Client: Which surface does my nanobody cover on this DUF4224 domain-containing protein from Chitiniphilus shinanonensis?

Target: MIRLDRERLREITGLQQRGAQVRWFKRHFGVELPCDQAGPILTEQAFEALVNKRCGIFAGAEGVQSARPRVHPRSR

Starting nanobody: QVQLQESGGGLVQAGGSLRLSCAASGSTGSISFMGWYRQAPGKQREFVAISSVRSSLYAGSVKGRFTISRDNAKNTVYLQMNSLEPEDTAVYYCNVMDVDSQYWGQGTQVTVSA

Structure prediction before any mutation:
Amino acid sequence: MIRLDRERLREITGLQQRGAQVRWFKRHFGVELPCDQAGPILTEQAFEALVNKRCGIFAGAEGVQSARPRVHPRSR
Amino acid sequence: QVQLQESGGGLVQAGGSLRLSCAASGSTGSISFMGWYRQAPGKQREFVAISSVRSSLYAGSVKGRFTISRDNAKNTVYLQMNSLEPEDTAVYYCNVMDVDSQYWGQGTQVTVSA
Repeated sequence: MIRLDRERLREITGLQQRGAQVRWFKRHFGVELPCDQAGPILTEQAFEALVNKRCGIFAGAEGVQSARPRVHPRSR
Repeated sequence: QVQLQESGGGLVQAGGSLRLSCAASGSTGSISFMGWYRQAPGKQREFVAISSVRSSLYAGSVKGRFTISRDNAKNTVYLQMNSLEPEDTAVYYCNVMDVDSQYWGQGTQVTVSA
């Protein structure tokens, strides 16, 4: 699996600093990603999965019904 | 609130092209993602493409054939669909997300005949 590099993370989030990028993923997807010198550790495939999960789309699950987003998400 | 207006669907022969548009209006200043999902009859809605600030992500089945682009001044996302195949036949839905909310369009039908 190919990890998102610094340039891709900057393009996805619009943010330069890795701490800000981690908080951005927390705000948008509710996940606390591990982080190293290059930023949040996340593959392209895992990012797609986060997007789908937020939309209520779950690959590989039978009888899937759309999950509704929480009205008041835990992260700000 | 955000309101979405989709357009550009239709009937096309295999090998053809279509361009979908989705214009967002209302409280659009916090929109982080604009993208497209699709749903064929009897199947689950599936990811097609999404555009963030300066980056795009595509489903593997559409890479190289579809291009997502975004006009931030108009809050509009486009999906250029080239080399269409019958398997691309579906209702295409615009999806728009900000930090706390997401919005779906009504869908536009794309039909690709053999």

Consultant: A largely helical one, including the target's R8, E11 and I12, the stretch from W24 to F29, and the helix from E44 to I57. All three CDRs and part of the framework meet it. The structures are computed, and every verdict on binding comes from assessing their interfaces, with nothing measured. Numbering runs sequentially along each chain, without an antibody scheme. Each variant is compared with the parent, the best design up to that point.

Client: Binder S30, in CDR1, has no steady contact with the target. Would S30A likely compromise the binder's hold?

Consultant: Unlikely; the predicted hold stays about the same. Alanine finds no partner either, so the hydroxyl seems dispensable. The parent stands.

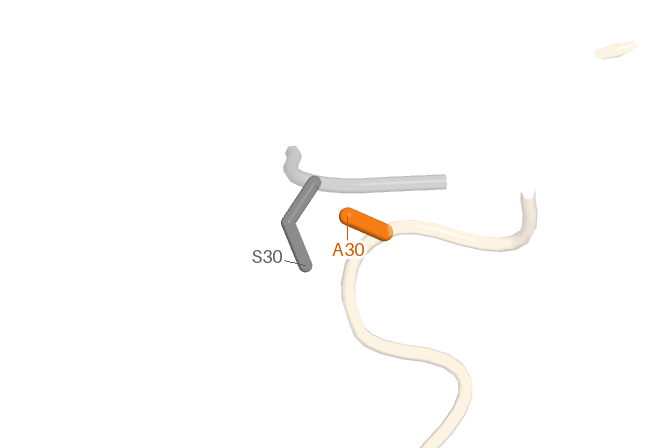
S30A, with no target residue near enough to draw; close-ups show old side chains in gray, new ones in orange and target residues in blue. Dashes in these pictures mark polar contacts in a single prediction; the text counts only contacts that most of the models share.

Client: S55, in CDR2, hydrogen bonds to target R8 and rests against E11 and I12. Does S55G make this a better binder?

Consultant: Yes, the prediction improves, and this becomes the parent. G55 makes a backbone-to-backbone hydrogen bond with target E11, and binder K63 gains a salt bridge to target E44. Losing the side chain may let the loop settle more comfortably against the helix.

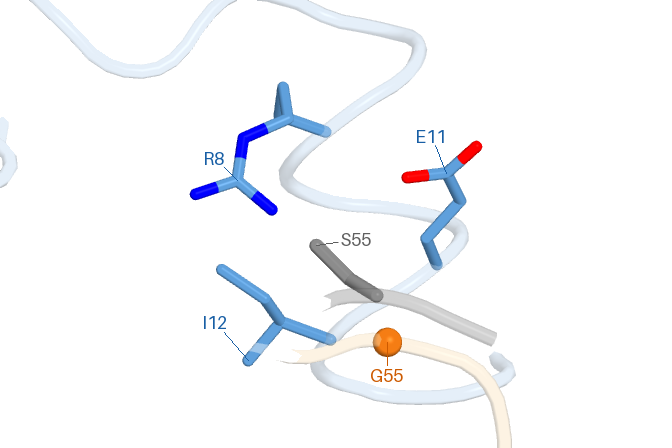
S55G with target R8, E11 and I12.

Client: In CDR3, N95 grazes target C55, M97 lies against target R54 and C55, and V99 against R27 and H28. Is N95Y/M97S/V99F a gain, a loss or neutral?

Consultant: A predicted loss, so the parent stays. No reliable bound arrangement emerges, leaving no new contacts to read. Adding two aromatic rings while shortening the methionine could upset the loop's fit, but no single change can be blamed.

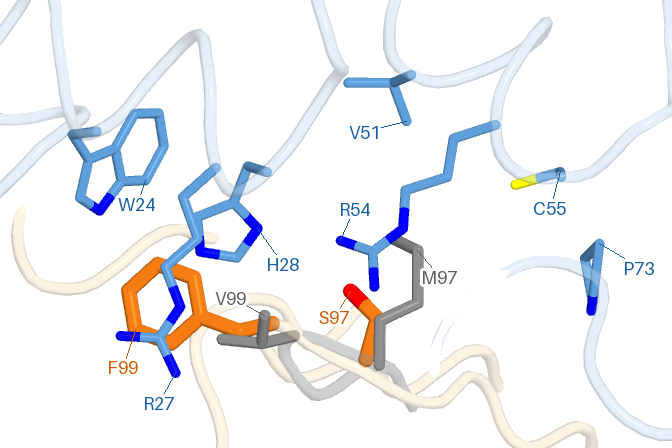
V99F and M97S with target W24, R27, H28, V51, R54, C55 and P73.

Client: The binder's own R54, in CDR2, leans on target E11. Say whether R54W hurts or helps.

Consultant: It is predicted to hurt, and the complex cannot be modelled with confidence. A flexible, positive arginine plausibly suits the neighboring glutamate better than a rigid, neutral ring does. Arginine stays.

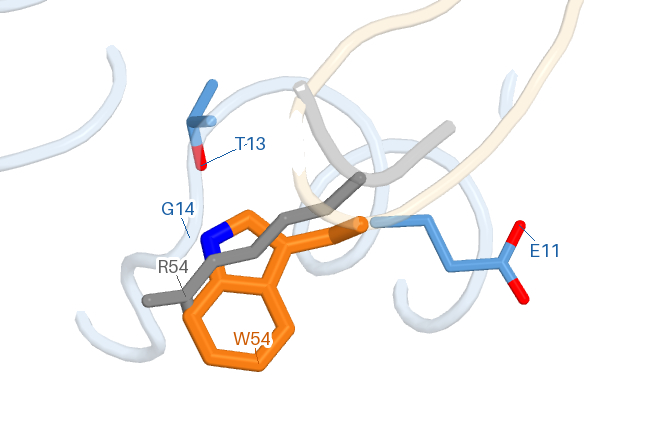
Binder R54W with target E11, T13 and G14.

Client: S101, in CDR3, hydrogen bonds through its backbone to target R54. Does S101W impair binding?

Consultant: No, predicted binding improves greatly, making this the new parent. W101 keeps the backbone bond and reaches target R74, while binder Q102 loses contact with C55. An indole offers a broad face for an arginine to lie against, which may explain the gain.

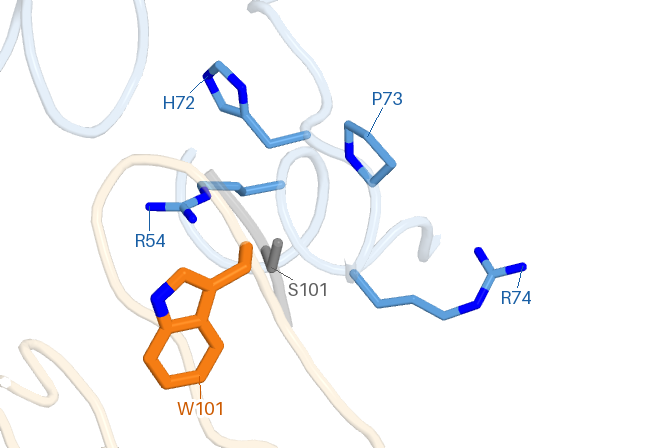
S101W with target R54, H72, P73 and R74.

Client: Next door, Q102 hydrogen bonds to the backbone of target R54. Would Q102V likely weaken the hold?

Consultant: Unlikely; the hold is expected to tighten, and valine is carried forward. It gives up that bond and only brushes target R54, R68, P69 and V71, so contacts don't explain the gain. A compact, branched residue might help shape the loop.

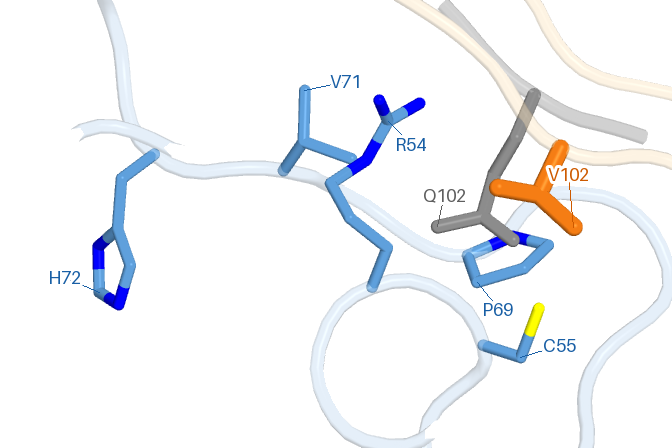
Q102V with target R54, C55, P69, V71 and H72.

Client: M97 still sits against target R54 and C55. Does M97L make a better binder?

Consultant: No, it is predicted to be much the same, so the parent is unchanged. Leucine touches both residues, and binder V102 picks up C55. One medium-sized hydrophobic side chain apparently stands in for another.

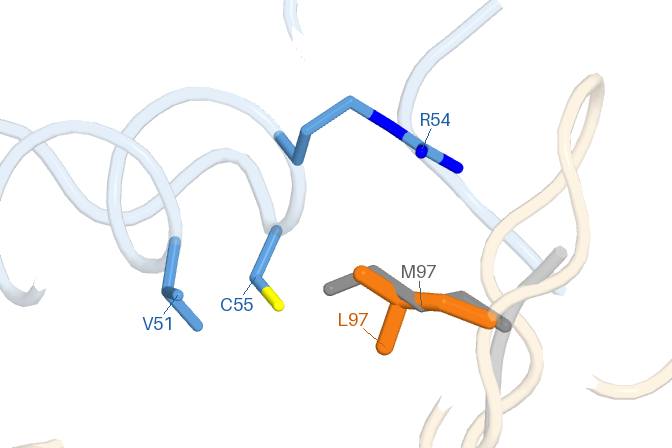
M97L with target V51, R54 and C55.

Client: N95 makes only glancing contact with target C55. How would you label N95W: gain, loss or neutral?

Consultant: A large predicted loss, and it is dropped. Tryptophan presses against target V51 and C55. Binder M97 trades C55 for target F29, V102 reaches C55, and L57 loses target E48. The ring probably crowds the interface and displaces its neighbors.

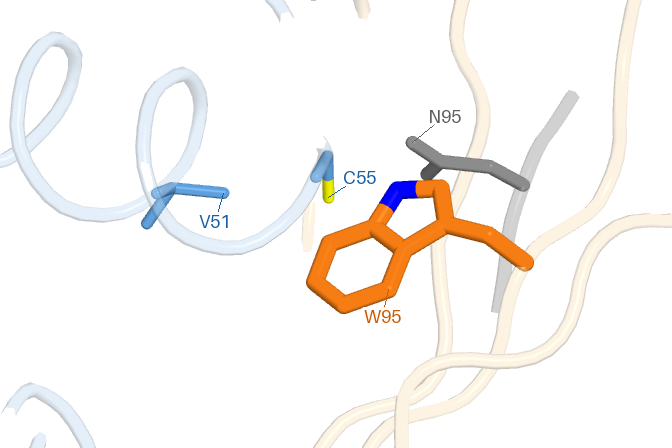
N95W with target V51 and C55.

Client: V102 just skims target R54, R68, P69 and V71. Does V102R hurt or help?

Consultant: It hurts in the prediction, so valine remains. The arginine hydrogen bonds to the backbone of target R54 and touches C55, but binder F33 loses target F47. A long side chain here may nudge the nanobody out of position, and positive charge is an awkward match for nearby arginines.

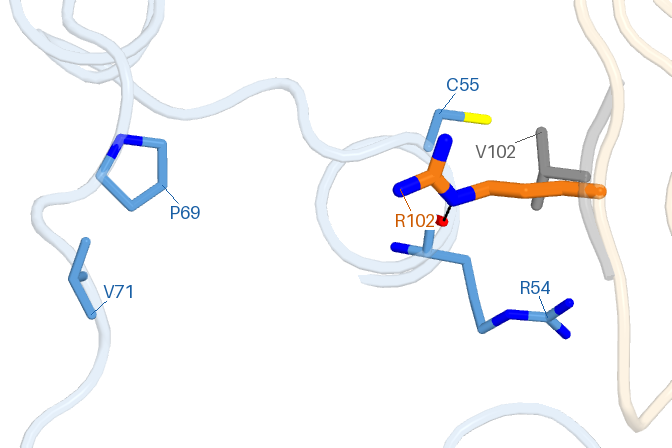
V102R with target R54, C55, P69 and V71.

Client: V99 contacts target R27 and H28 and hydrogen bonds through its backbone to R74. D100 forms a salt bridge with R74, and V102 has its light contacts. Does V99T/D100E/V102Y impair binding?

Consultant: Yes, predicted binding is badly impaired, and the parent stays. T99 and E100 keep only faint contacts, with both links to target R74 gone. Y102 meets target R54 and C55, and binder N95 moves against C55, but F33 loses target F47. Loosening the loop's attachments may be the cost, though the three changes cannot be separated here.

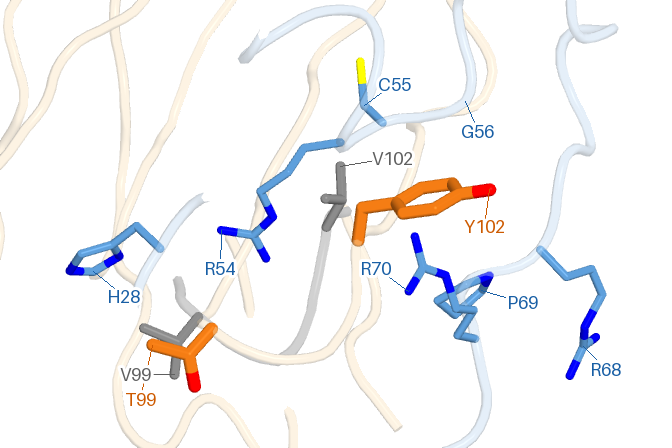
V102Y and V99T with target H28, R54, C55, G56, R68, P69 and R70.

Client: Back in CDR2, binder R54 lies along target E11. Would R54P likely compromise the hold?

Consultant: Yes, severely in the prediction, so it is set aside. Proline touches target G14 instead, while binder S52 stops nestling against I12 and F33 loses target F47. Like tryptophan, proline removes the positive charge, and its constrained backbone may also distort the loop.

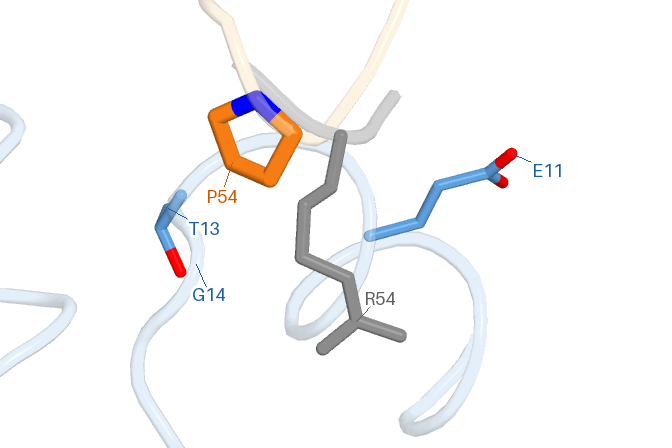
Binder R54P with target E11, T13 and G14.

Client: S52, also in CDR2, touches target I12 and hydrogen bonds to the backbone of E11 and I12. Is the binder better with S52H?

Consultant: No, it is predicted to be far worse, and serine stays. Histidine still touches I12 but makes neither hydrogen bond. A small hydroxyl can presumably tuck in beside the target's backbone where a ring cannot.

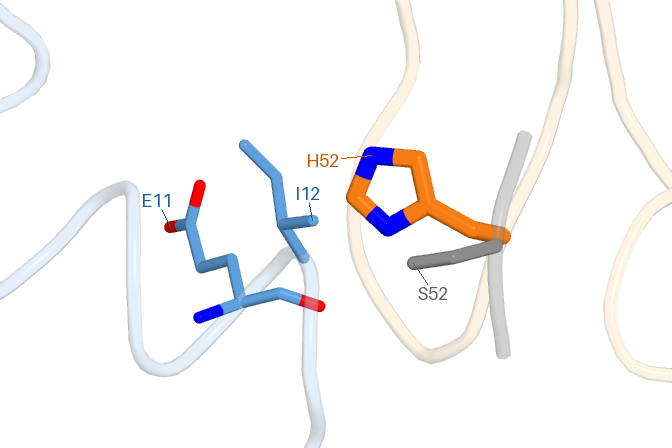
S52H with target E11 and I12.

Client: G55 has its backbone hydrogen bond to target E11. Is G55S a gain, a loss or neutral?

Consultant: A large predicted loss, so glycine is kept. Serine recovers its contacts with target R8, E11 and I12, and the binder shifts. Binder V53 now touches G14, and binder R54 takes over the backbone bond to E11. Both directions of this swap favor glycine, suggesting that the loop's seating matters more than serine's extra contacts.

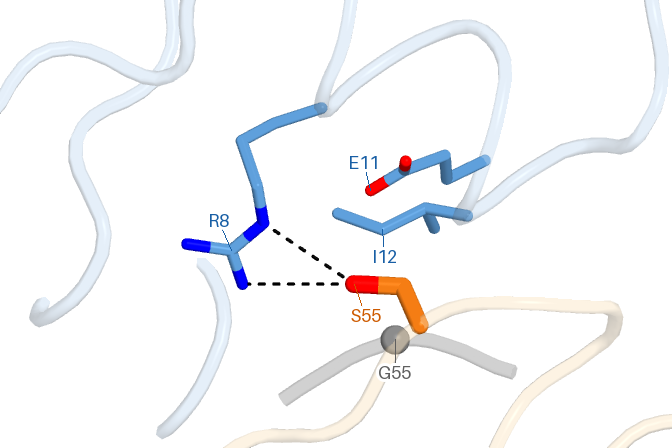
G55S with target R8, E11 and I12.

Client: V53, in CDR2, has no steady partner. M97 rests on target R54 and C55, and D98's backbone hydrogen bonds to that arginine. Say whether V53R/M97L/D98N hurts or helps.

Consultant: It helps predicted binding, and all three changes enter the parent. The binder repositions, with R53 still lacking a steady contact, L97 against target R54 and N98 keeping the backbone bond. These contacts offer no clear explanation. M97L alone is neutral, which points to the other two changes or to the combination.

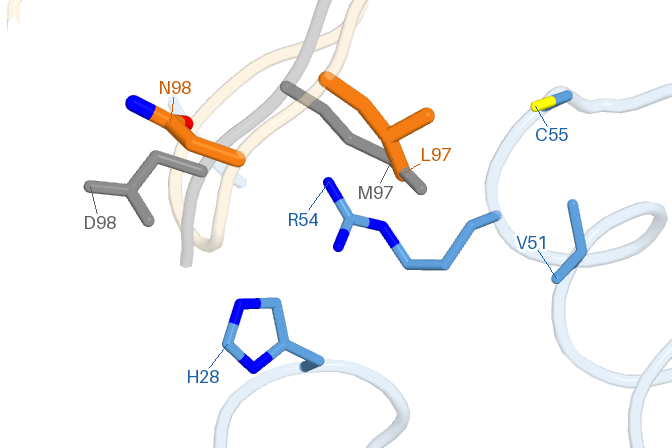
M97L and D98N with target H28, V51, R54 and C55.

Client: In this parent, V102 lies against target R54. Does V102Y impair binding?

Consultant: Yes, the modelled binding is weaker, and valine stays. Tyrosine touches target R54 and C55, and binder W104 gains a hydrogen bond to the C55 backbone, but binder Y37 loses its contact with C55. Glutamine, arginine and tyrosine all trail valine, consistent with a preference for something compact.

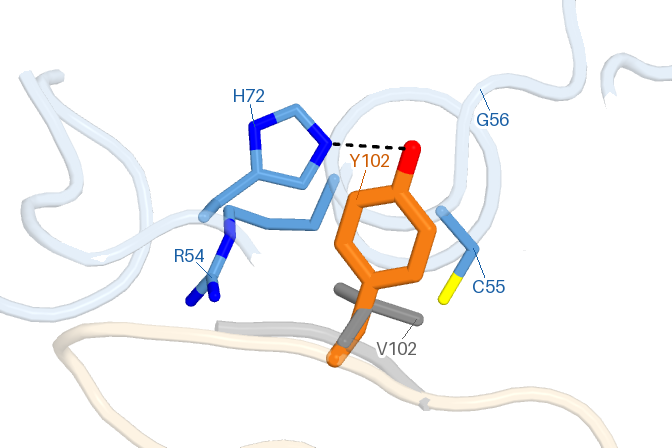
V102Y, with the old binder laid onto the new pose, beside target R54, C55, G56 and H72.

Client: N95 still only brushes target C55. Would N95K likely compromise the hold?

Consultant: Yes, the predicted hold is much weaker, so asparagine remains. Lysine pushes against C55, the binder shifts, and its I50 loses target V51. As with tryptophan, there seems to be too little room, and burying a charge could add to the cost.

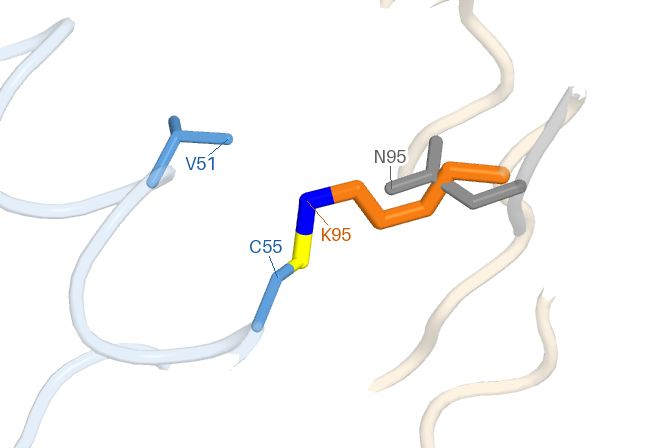
N95K, with the old binder laid onto the new pose, beside target V51 and C55.

Client: S32, in CDR1, hydrogen bonds to target H28. Does S32T make this a better binder?

Consultant: No, the prediction is about the same, and the parent stands. Threonine keeps the bond and fits more snugly against H28, while binder L97 loses target R54. Either small hydroxyl side chain appears to serve.

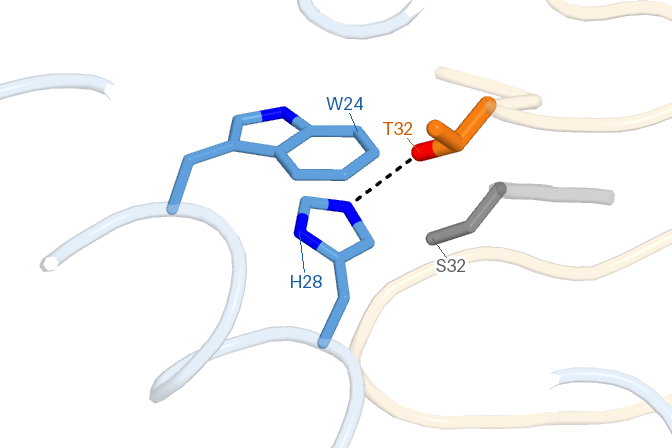
S32T with target W24 and H28.

Client: Which design comes out best overall?

Consultant: The one carrying V53R/S55G/M97L/D98N/S101W/Q102V. Its predicted binding is far better than the starting nanobody's, and its interface is modelled with confidence.

Its sequence is: QVQLQESGGGLVQAGGSLRLSCAASGSTGSISFMGWYRQAPGKQREFVAISSRRGSLYAGSVKGRFTISRDNAKNTVYLQMNSLEPEDTAVYYCNVLNVDWVYWGQGTQVTVSA

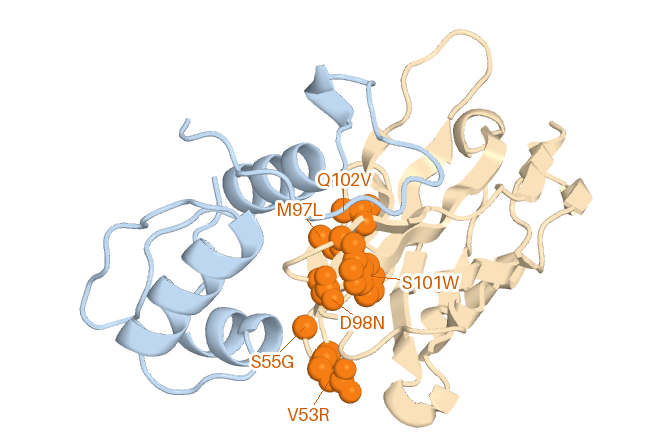
The whole final complex, with the target pale blue, the binder pale orange and side chains that differ from the start as orange spheres.

Client: What does this target want from a binder?

Consultant: Against the target's R8, E11 and I12, the predictions favor a close-fitting CDR2, with a small hydroxyl at 52, arginine at 54 and glycine at 55. Serine or threonine at binder 32 suits target H28.

Around target R54, they favor backbone hydrogen bonds from CDR3, methionine or leucine at 97, tryptophan at 101 and a compact valine at 102. The tryptophan's contact with target R74 is absent from the final model, so the reason for its benefit remains uncertain.

Binder F33 and V99 cover the region from target W24 to F29. Binder Y37, R45, F47, I50, L57 and W104 line the helix from target E44 to I57, with K63 supplying a salt bridge. None of these is changed on its own, so their preferences are unknown.

The predictions disfavor bulky or long side chains at binder 95 and 102, histidine at 52, tryptophan or proline at 54, and serine at 55. An added contact is a poor guide here, since several weaker variants gain one while disturbing the fit elsewhere.